Mutating a Minibinder Against the Endoribonuclease YoeB

The target was YoeB from Bacilli, an endoribonuclease that serves as the toxin of a bacterial toxin-antitoxin pair.

Target sequence: MSVWKVRAHRVIRKEHIPLLEKAGLKKDFDEIVEALKENPFANIRRQEKLSPKSRGLYSMRINNKHRVVYSINKKDKEVTIFAAWSHYEKNMPKS

Starting minibinder, 92 residues: EEEELSEEERLLRRIERRILVYLYENGLGGMSPEFLRKVQVRIALKVRERVSEELARRLLEDPEEAKRFYGELVIEALAEVEGEDPGFEELQ

The two are predicted to dock like this:
């Protein structure tokens, strides 16, 4: 059984986790983190590879709206989470 | 008086905007504002280094090629900014 180190930007702790708690989604987030610690290549929660190239960027769905977006470093057995709250319509670039 | 943008500069700015939309569509709009700003600077530099007028036109016309290209640039920028940002911590 492999154990992977899961890292996240402090914005996940300071902002996204409180939002997930208020939305009743903290359990779903926690399941994803535990899965990443155990096997970041697990094909669960509609895992998507966002780029077909090396250094792959992946996501797993928390629900239909929110995702955990992360990268995997196989050499160091690390997962890096960049975001866990995805709906920022007011911040969307305008065309 | 006002500077007229070249066709190349207009195309490059359009590509940069398309990459920002790509970031938001893929759930990365939730990153911290400071981190995202650093990523955007790296993307702008990469676009100006790699995207000719010919490539820009092709990216605007071929969504699948564009998606692969934007994804590659975004991943590179994320890795570079991650390596310089002290804000990452191990989750318990």
């Amino acid at each position: 059984m492999s154990v992977w180190k899961v890292r996240a930007h402090r914005v996940i702790r300071k902002e996204h986790i409180p939002l997930l708690e208020k939305a009743g989604l903290k359990k779903d987030f926690d399941e994803i983190v535990e899965a990443l610690k155990e096997n970041p290549f697990a094909n669960i929660r509609r895992q998507e590879k966002l780029s077909p190239k090396s250094r792959g960027l992946y996501s797993m769905r928390i629900n239909n709206k929110h995702r955990v977006v992360y990268s995997i470093n196989k050499k160091d057995k690390e997962v890096t989470i960049f975001a866990a709250w995805s709906h920022y319509e007011k911040n969307m670039p305008k065309s | 008086e006002e500077e007229e943008l070249s066709e190349e500069e207009r195309l490059l700015r359009r590509i940069e905007r398309r990459i920002l939309v790509y970031l938001y569509e893929n759930g990365l709009g939730g990153m911290s504002p400071e981190f995202l700003r650093k990523v955007q600077v790296r993307i702008a530099l990469k676009v100006r280094e790699r995207v000719s007028e010919e490539l820009a036109r092709r990216l605007l016309e071929d969504p699948e090629e564009a998606k692969r290209f934007y994804g590659e640039l975004v991943i590179e920028a994320l890795a570079e900014v991650e390596g310089e940002d002290p804000g990452f911590e191990e989750l318990q």

The site covered a face of the target's sheet, including L57, V69 and F82, the edge of the strand from K5 to H9, and neighbouring helices and loops. In the starting design, the binder's first helix lay against target L50 and the C-terminal tail, while the following loop and the fourth helix covered the sheet. A short strand near the binder's end paired with the target's strand edge through backbone hydrogen bonds.

All structures and binding outcomes here were predicted by computer, not measured. Each mutant was made from the running best, initially the starting design, and compared with it.

1. The first mutation was L to I at position 28, in the binder loop after the first helix, where leucine rested on target V69. The predicted verdict was reduced binding. Isoleucine touched target L57 as well as V69, but binder S32 lost target V11 and binder E82 lost target F82. Branching closer to the backbone may have disturbed how the loop sat.

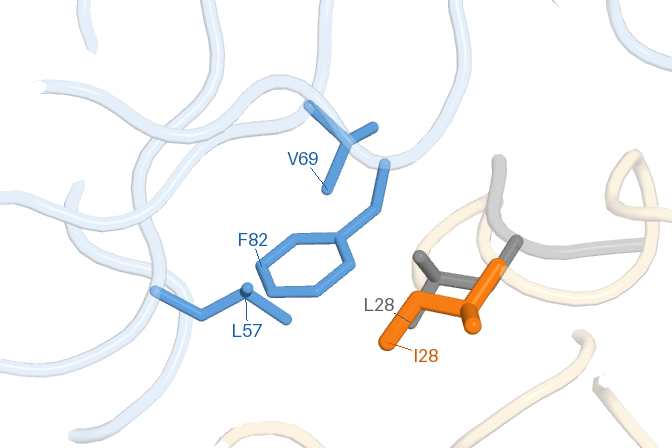
L to I at position 28 near target L57, V69 and F82, with the old side chain gray, the new one orange and target residues blue. Only one of the repeated predictions is pictured each time, with dashes for its possible hydrogen bonds; the text follows the consensus of the predictions, so the two can differ.

2. Further along that loop, M to L at position 31 replaced a methionine that lay against target F82. Mutant and running best came out equivalent in predicted binding, so methionine stayed. Leucine kept the contact, and binder F35 gained one with target H9. A hydrophobic side chain of similar size apparently served equally well.

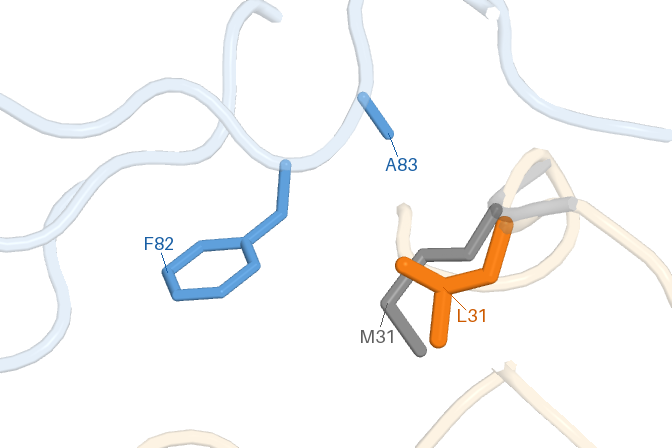
M to L at position 31, with target F82 and A83.

3. This mutant combined G to L at position 29, A to Q at position 79 and E to F at position 82. The loop glycine had grazed target Y88. In the fourth helix, the alanine had touched target R55, while the glutamate formed a salt bridge with target R7, hydrogen-bonded to T80 and touched F82. The mutant was predicted to be a weaker binder than the running best. Leucine reached target N91 and P93, and glutamine hydrogen-bonded to R55. Phenylalanine lay against target R7 and T80 without the polar bonds, a plausible cost, although no mutation was tested separately.

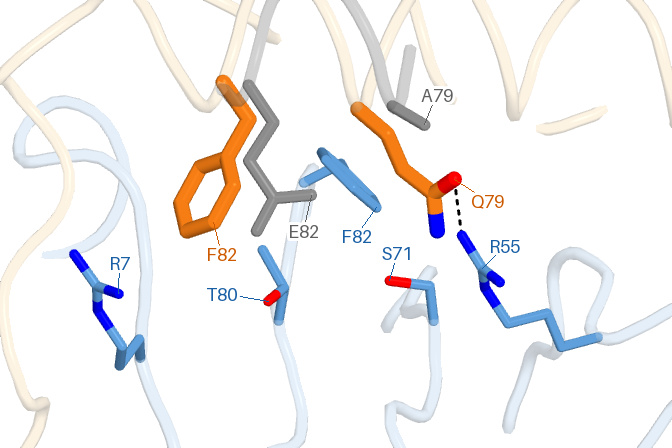
E to F at position 82 and A to Q at position 79, with target R7, R55, S71, T80 and F82.

4. Next came S to D at position 32, a loop serine that touched target V11. Judged against the running best, it conferred improved predicted binding and was carried forward. Aspartate contacted both target H9 and V11, and binder F35 also met H9. Its negative charge may have suited the surroundings, which included target R10, although no salt bridge appeared.

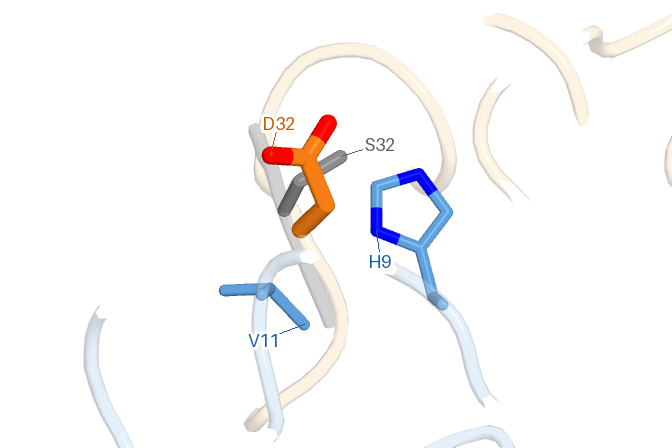
S to D at position 32, with target H9 and V11.

5. In the binder's strand, E to L at position 90 replaced a glutamate lying against target K5. In the modelled complex, this mutant bound about as favorably as the running best, and it was not kept. Leucine touched the same lysine, suggesting that the contact did not depend on charge.

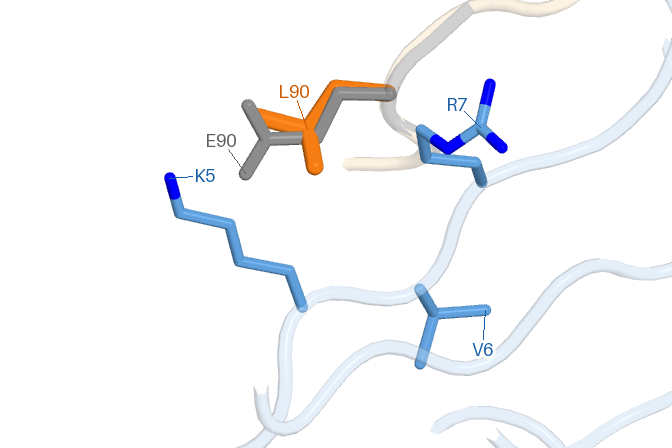
E to L at position 90, with target K5, V6 and R7.

6. The mutation M to Y at position 31 revisited the loop methionine on target F82. With tyrosine installed, the binder was predicted to be inferior. The ring met target H9 and V11, and the residue hydrogen-bonded to the backbone of F82, but the whole binder shifted. Despite new contacts along the first helix, binder Y22 lost its bond to target L50, and binder Y24 left target M92 and P93. The ring was probably too bulky for the original arrangement.

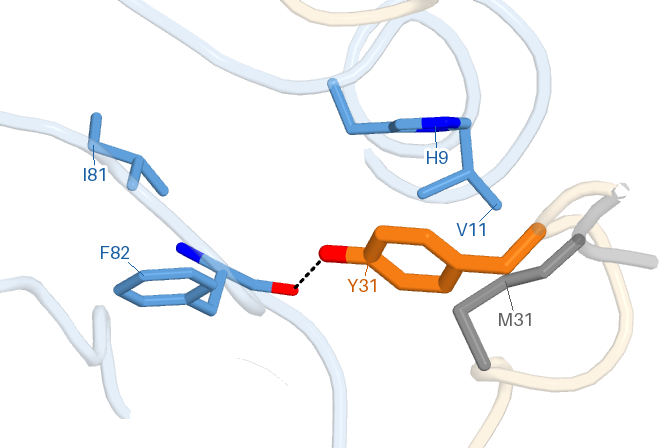
M to Y at position 31, with the old binder laid onto the new pose beside target H9, V11, I81 and F82.

7. At the end of the first helix, N to E at position 26 changed a residue resting on target L50. The computed verdict was essentially unchanged binding, and asparagine stayed. Glutamate kept that contact and added a backbone hydrogen bond to target R67, while binder R17 lost target S95. The new charge formed no salt bridge, perhaps explaining the lack of benefit.

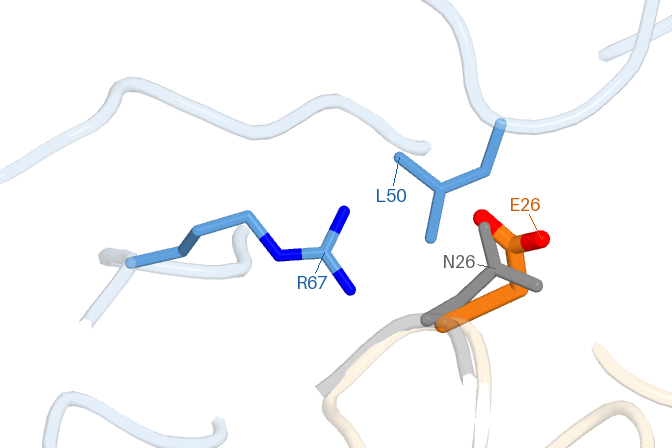
N to E at position 26, with target L50 and R67.

8. This mutant carried R to I at position 17, G to E at position 27 and G to L at position 71. The first-helix arginine had touched target S95, the loop glycine had skimmed R67, V69 and A83, and the fourth-helix glycine had brushed S51. Against the running best, predicted binding was worse. Isoleucine hardly reached target S95, glutamate met R67 and hydrogen-bonded to S86, and leucine met L50 and S51. Binder E25 lost its backbone bond to target R67. Replacing either glycine may have crowded the interface, but neither change was isolated.

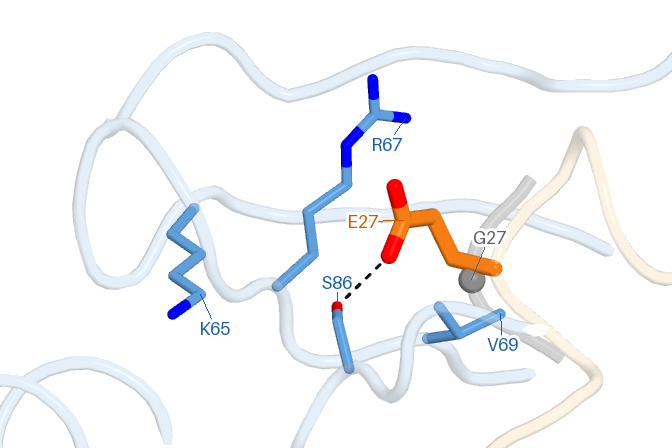
G to E at position 27, with target K65, R67, V69 and S86.

9. Here Y to H at position 22 came with D to L at position 32 and E to K at position 89. The first-helix tyrosine had hydrogen-bonded to the backbone of target L50, and the aspartate had touched H9 and V11. The strand glutamate had paired with target A8, touched R10 and formed a salt bridge with R13. The mutant was predicted to be a far weaker binder. Histidine touched target L50 without the bond, leucine kept only H9, and lysine kept the backbone pairing but lay against R13. Losing two acids near the target's arginines was a possible cause, though this mutant could not apportion the blame.

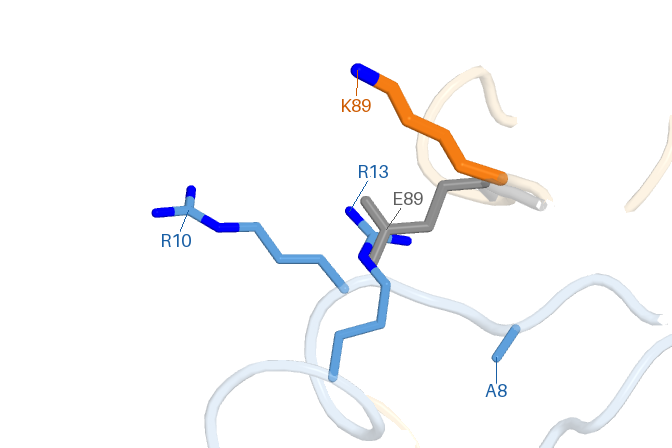
E to K at position 89, with target A8, R10 and R13.

10. In the fourth helix, E to D at position 72 shortened a side chain that only grazed target S51. Judged against the running best, it conferred no clear change in predicted binding and was set aside. Aspartate brushed target S51, K53 and R55, while binder I75 lost contact with S51. Neither acid seemed to engage this target loop firmly.

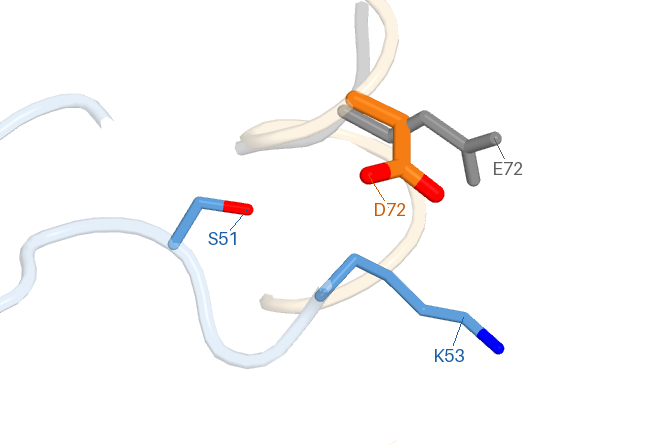
E to D at position 72, with target S51 and K53.

11. The mutation D to L at position 32 was then made alone, replacing the aspartate beside target H9 and V11. In the modelled complex, this mutant bound far less favorably than the running best. Leucine touched both residues, and binder D85 gained a hydrogen bond to target H9, so the contacts did not explain the drop. The position apparently preferred a small polar residue, especially an acid. This mutation could have accounted for much of the loss in mutant 9.

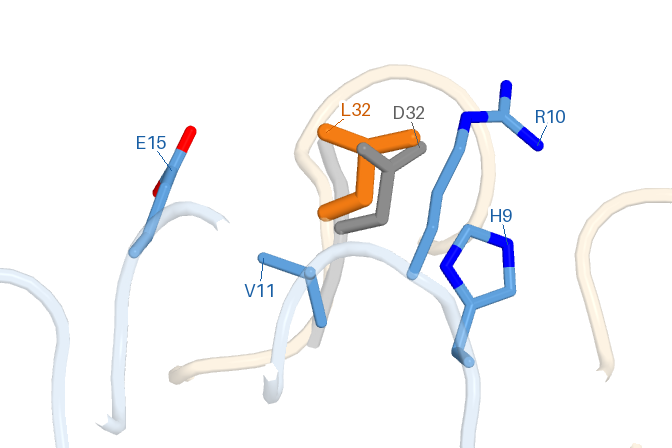
D to L at position 32, with target H9, R10, V11 and E15.

12. Next, E to N at position 89 neutralized the strand residue that paired with target A8, touched R10 and bridged to R13. With asparagine installed, the binder was predicted to be equivalent, and the running best stood. Only the backbone bond to target A8 remained, which suggested that the salt bridge contributed little.

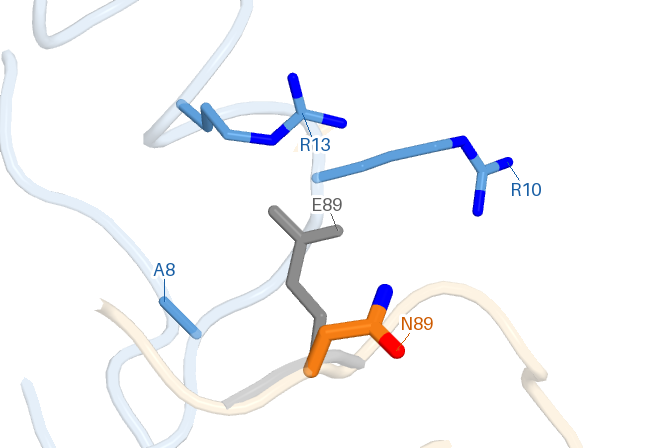
E to N at position 89, with target A8, R10 and R13.

13. The mutation G to A at position 29 added a methyl group to a loop residue in faint contact with target N91. The predicted verdict was much the same binding, so glycine stayed. Alanine just reached target H87, and binder R17 lost target S95. There seemed to be room for a small side chain, but little to gain from it.

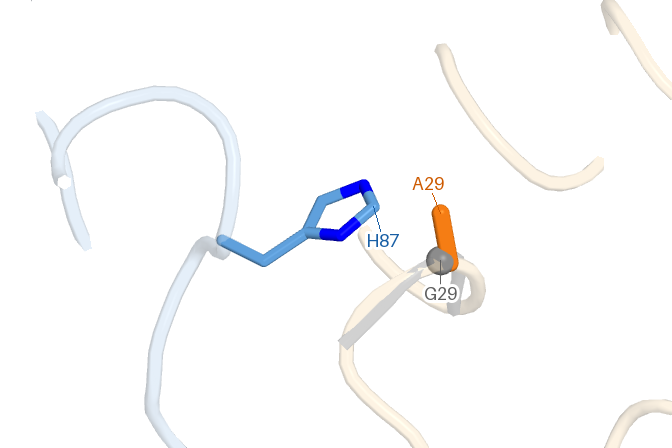
G to A at position 29, with target H87.

14. This mutant combined N to K at position 26, G to K at position 30 and D to S at position 32. The asparagine had touched target L50, the loop glycine's backbone had bonded to H16, and the aspartate had met H9 and V11. Predicted binding came out far worse than for the running best. Both lysines preserved the old contacts, and binder K30 added target W85, but serine lost H9. Undoing the gain of mutant 4 probably contributed, and extra positive charge against a basic target may have added to the cost.

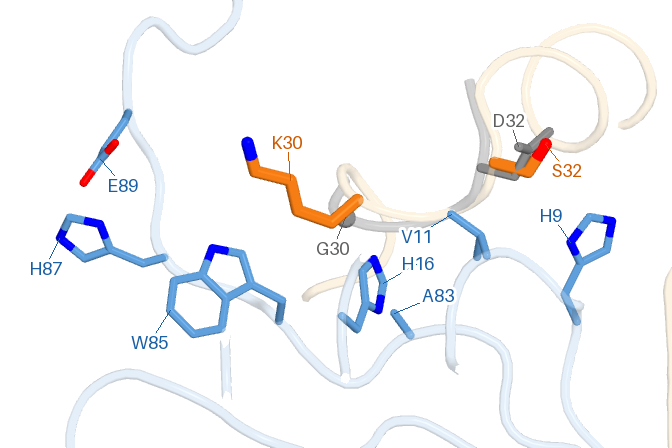
G to K at position 30 and D to S at position 32, with target H9, V11, H16 and W85 among the residues drawn.

15. Here the mutations were M to R at position 31, I to P at position 75 and E to T at position 89. The methionine had touched target F82, the fourth-helix isoleucine S51 and L57, and the glutamate A8, R10 and R13. The mutant was a far weaker binder in the prediction. Arginine spread across target H9, F82 and A83, while binder D32 and F35 both lost H9. Proline kept only target L57, and threonine bonded to A8 and R13. Arginine may have displaced its neighbours and proline may have distorted the helix, but their effects were not separated.

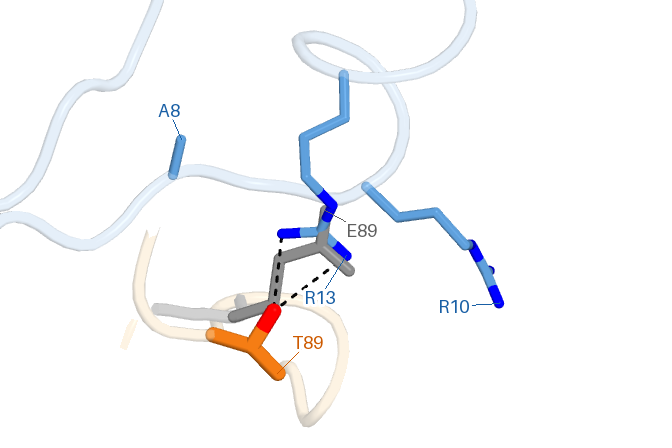
E to T at position 89, with target A8, R10 and R13.

16. Made alone, R to I at position 17 removed the first-helix arginine that leaned on target S95. Judged against the running best, it conferred no real change in predicted binding and was not kept. Isoleucine made no lasting target contact, while binder E72 gained a salt bridge with target K53. The arginine appeared dispensable, pointing toward the glycine replacements as the trouble in mutant 8.

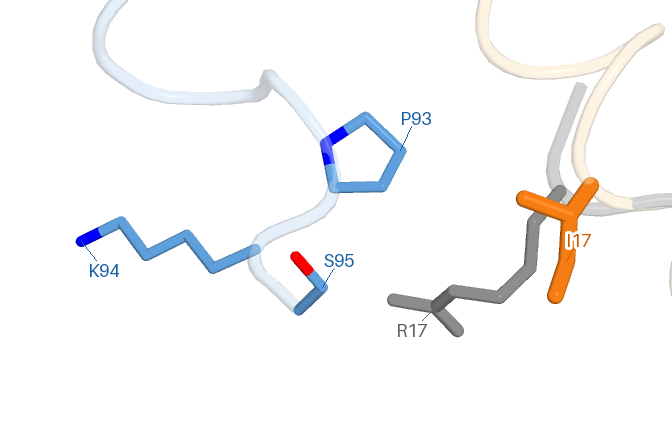
R to I at position 17, with target P93, K94 and S95.

17. This mutant joined E to D at position 72, I to H at position 75 and E to F at position 89. Binder E72 had grazed target S51, binder I75 had touched target S51 and L57, and binder E89 had engaged target A8, R10 and R13. In the modelled complex it bound more favorably, and all three mutations were carried forward. Aspartate hydrogen-bonded to the backbone of target K53 and S54 and to the S54 side chain. Histidine also bonded to target S54 and lay against S51, G56 and L57. Phenylalanine kept target A8 and R10, and binder N26 gained a bond to target R67. Since the aspartate alone had been neutral, it may have worked together with histidine to hold the target loop, though phenylalanine could also have contributed.

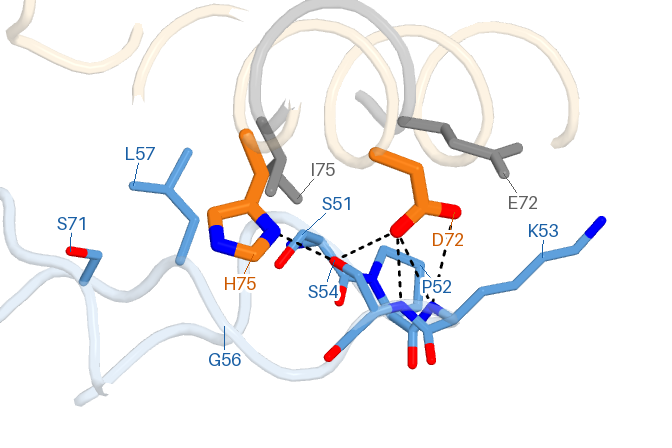
I to H at position 75 and E to D at position 72, with target S51, P52, K53, S54, G56, L57 and S71.

18. In the fourth helix, A to M at position 79 enlarged a residue that by then had no stable target contact. With methionine installed, the binder was predicted to be superior and became the running best. Methionine reached target S71 and F82, while binder V21 lost target M92 and binder E82 lost target T80. Filling space over the sheet with a flexible hydrophobic side chain probably outweighed those losses.

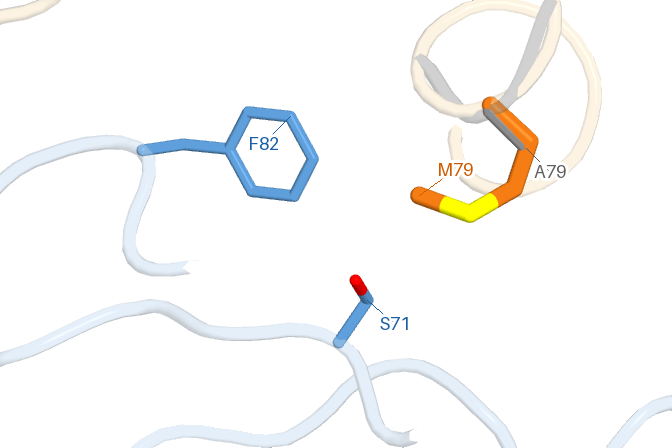
A to M at position 79, with target S71 and F82.

The overall best was mutant 18, which carried binder D32, D72, H75, M79 and F89. It was predicted to bind far better than the starting design, and its interface was modelled with confidence.

Final sequence: EEEELSEEERLLRRIERRILVYLYENGLGGMDPEFLRKVQVRIALKVRERVSEELARRLLEDPEEAKRFYGDLVHEALMEVEGEDPGFFELQ

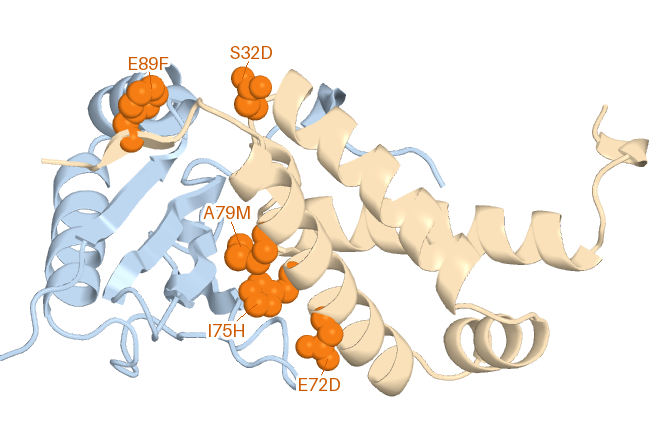
The final complex, with the target pale blue, the binder pale orange and side chains that differed from the start as orange spheres.

Against this target, the predictions favored hydrophobic cover for the sheet. Binder L28, M31, F35, L78, M79 and F88 together covered target L57, V69 and F82, and methionine at position 79 helped as a single change. Shape mattered: position 31 accepted leucine but not tyrosine, and position 28 preferred leucine to isoleucine.

Around that patch, the predictions favored polar side chains. The clearest case was aspartate at binder position 32, beside target H9 and V11. Binder D72 and H75 hydrogen-bonded to the target loop around S54, although their benefit was seen only together with binder F89. Binder positions 87, 89 and 91 held the target's strand edge through backbone bonds, and the side chains at 89 and 90 tolerated substitution, as did those at 17 and 26.

The predictions argued most directly against leucine at position 32. On the weaker evidence of combined mutations, they also discouraged added positive charge in the loop around positions 30 and 31, large replacements for the glycines at 27 and 71, proline at 75, and loss of the glutamate at 82 that paired with target R7.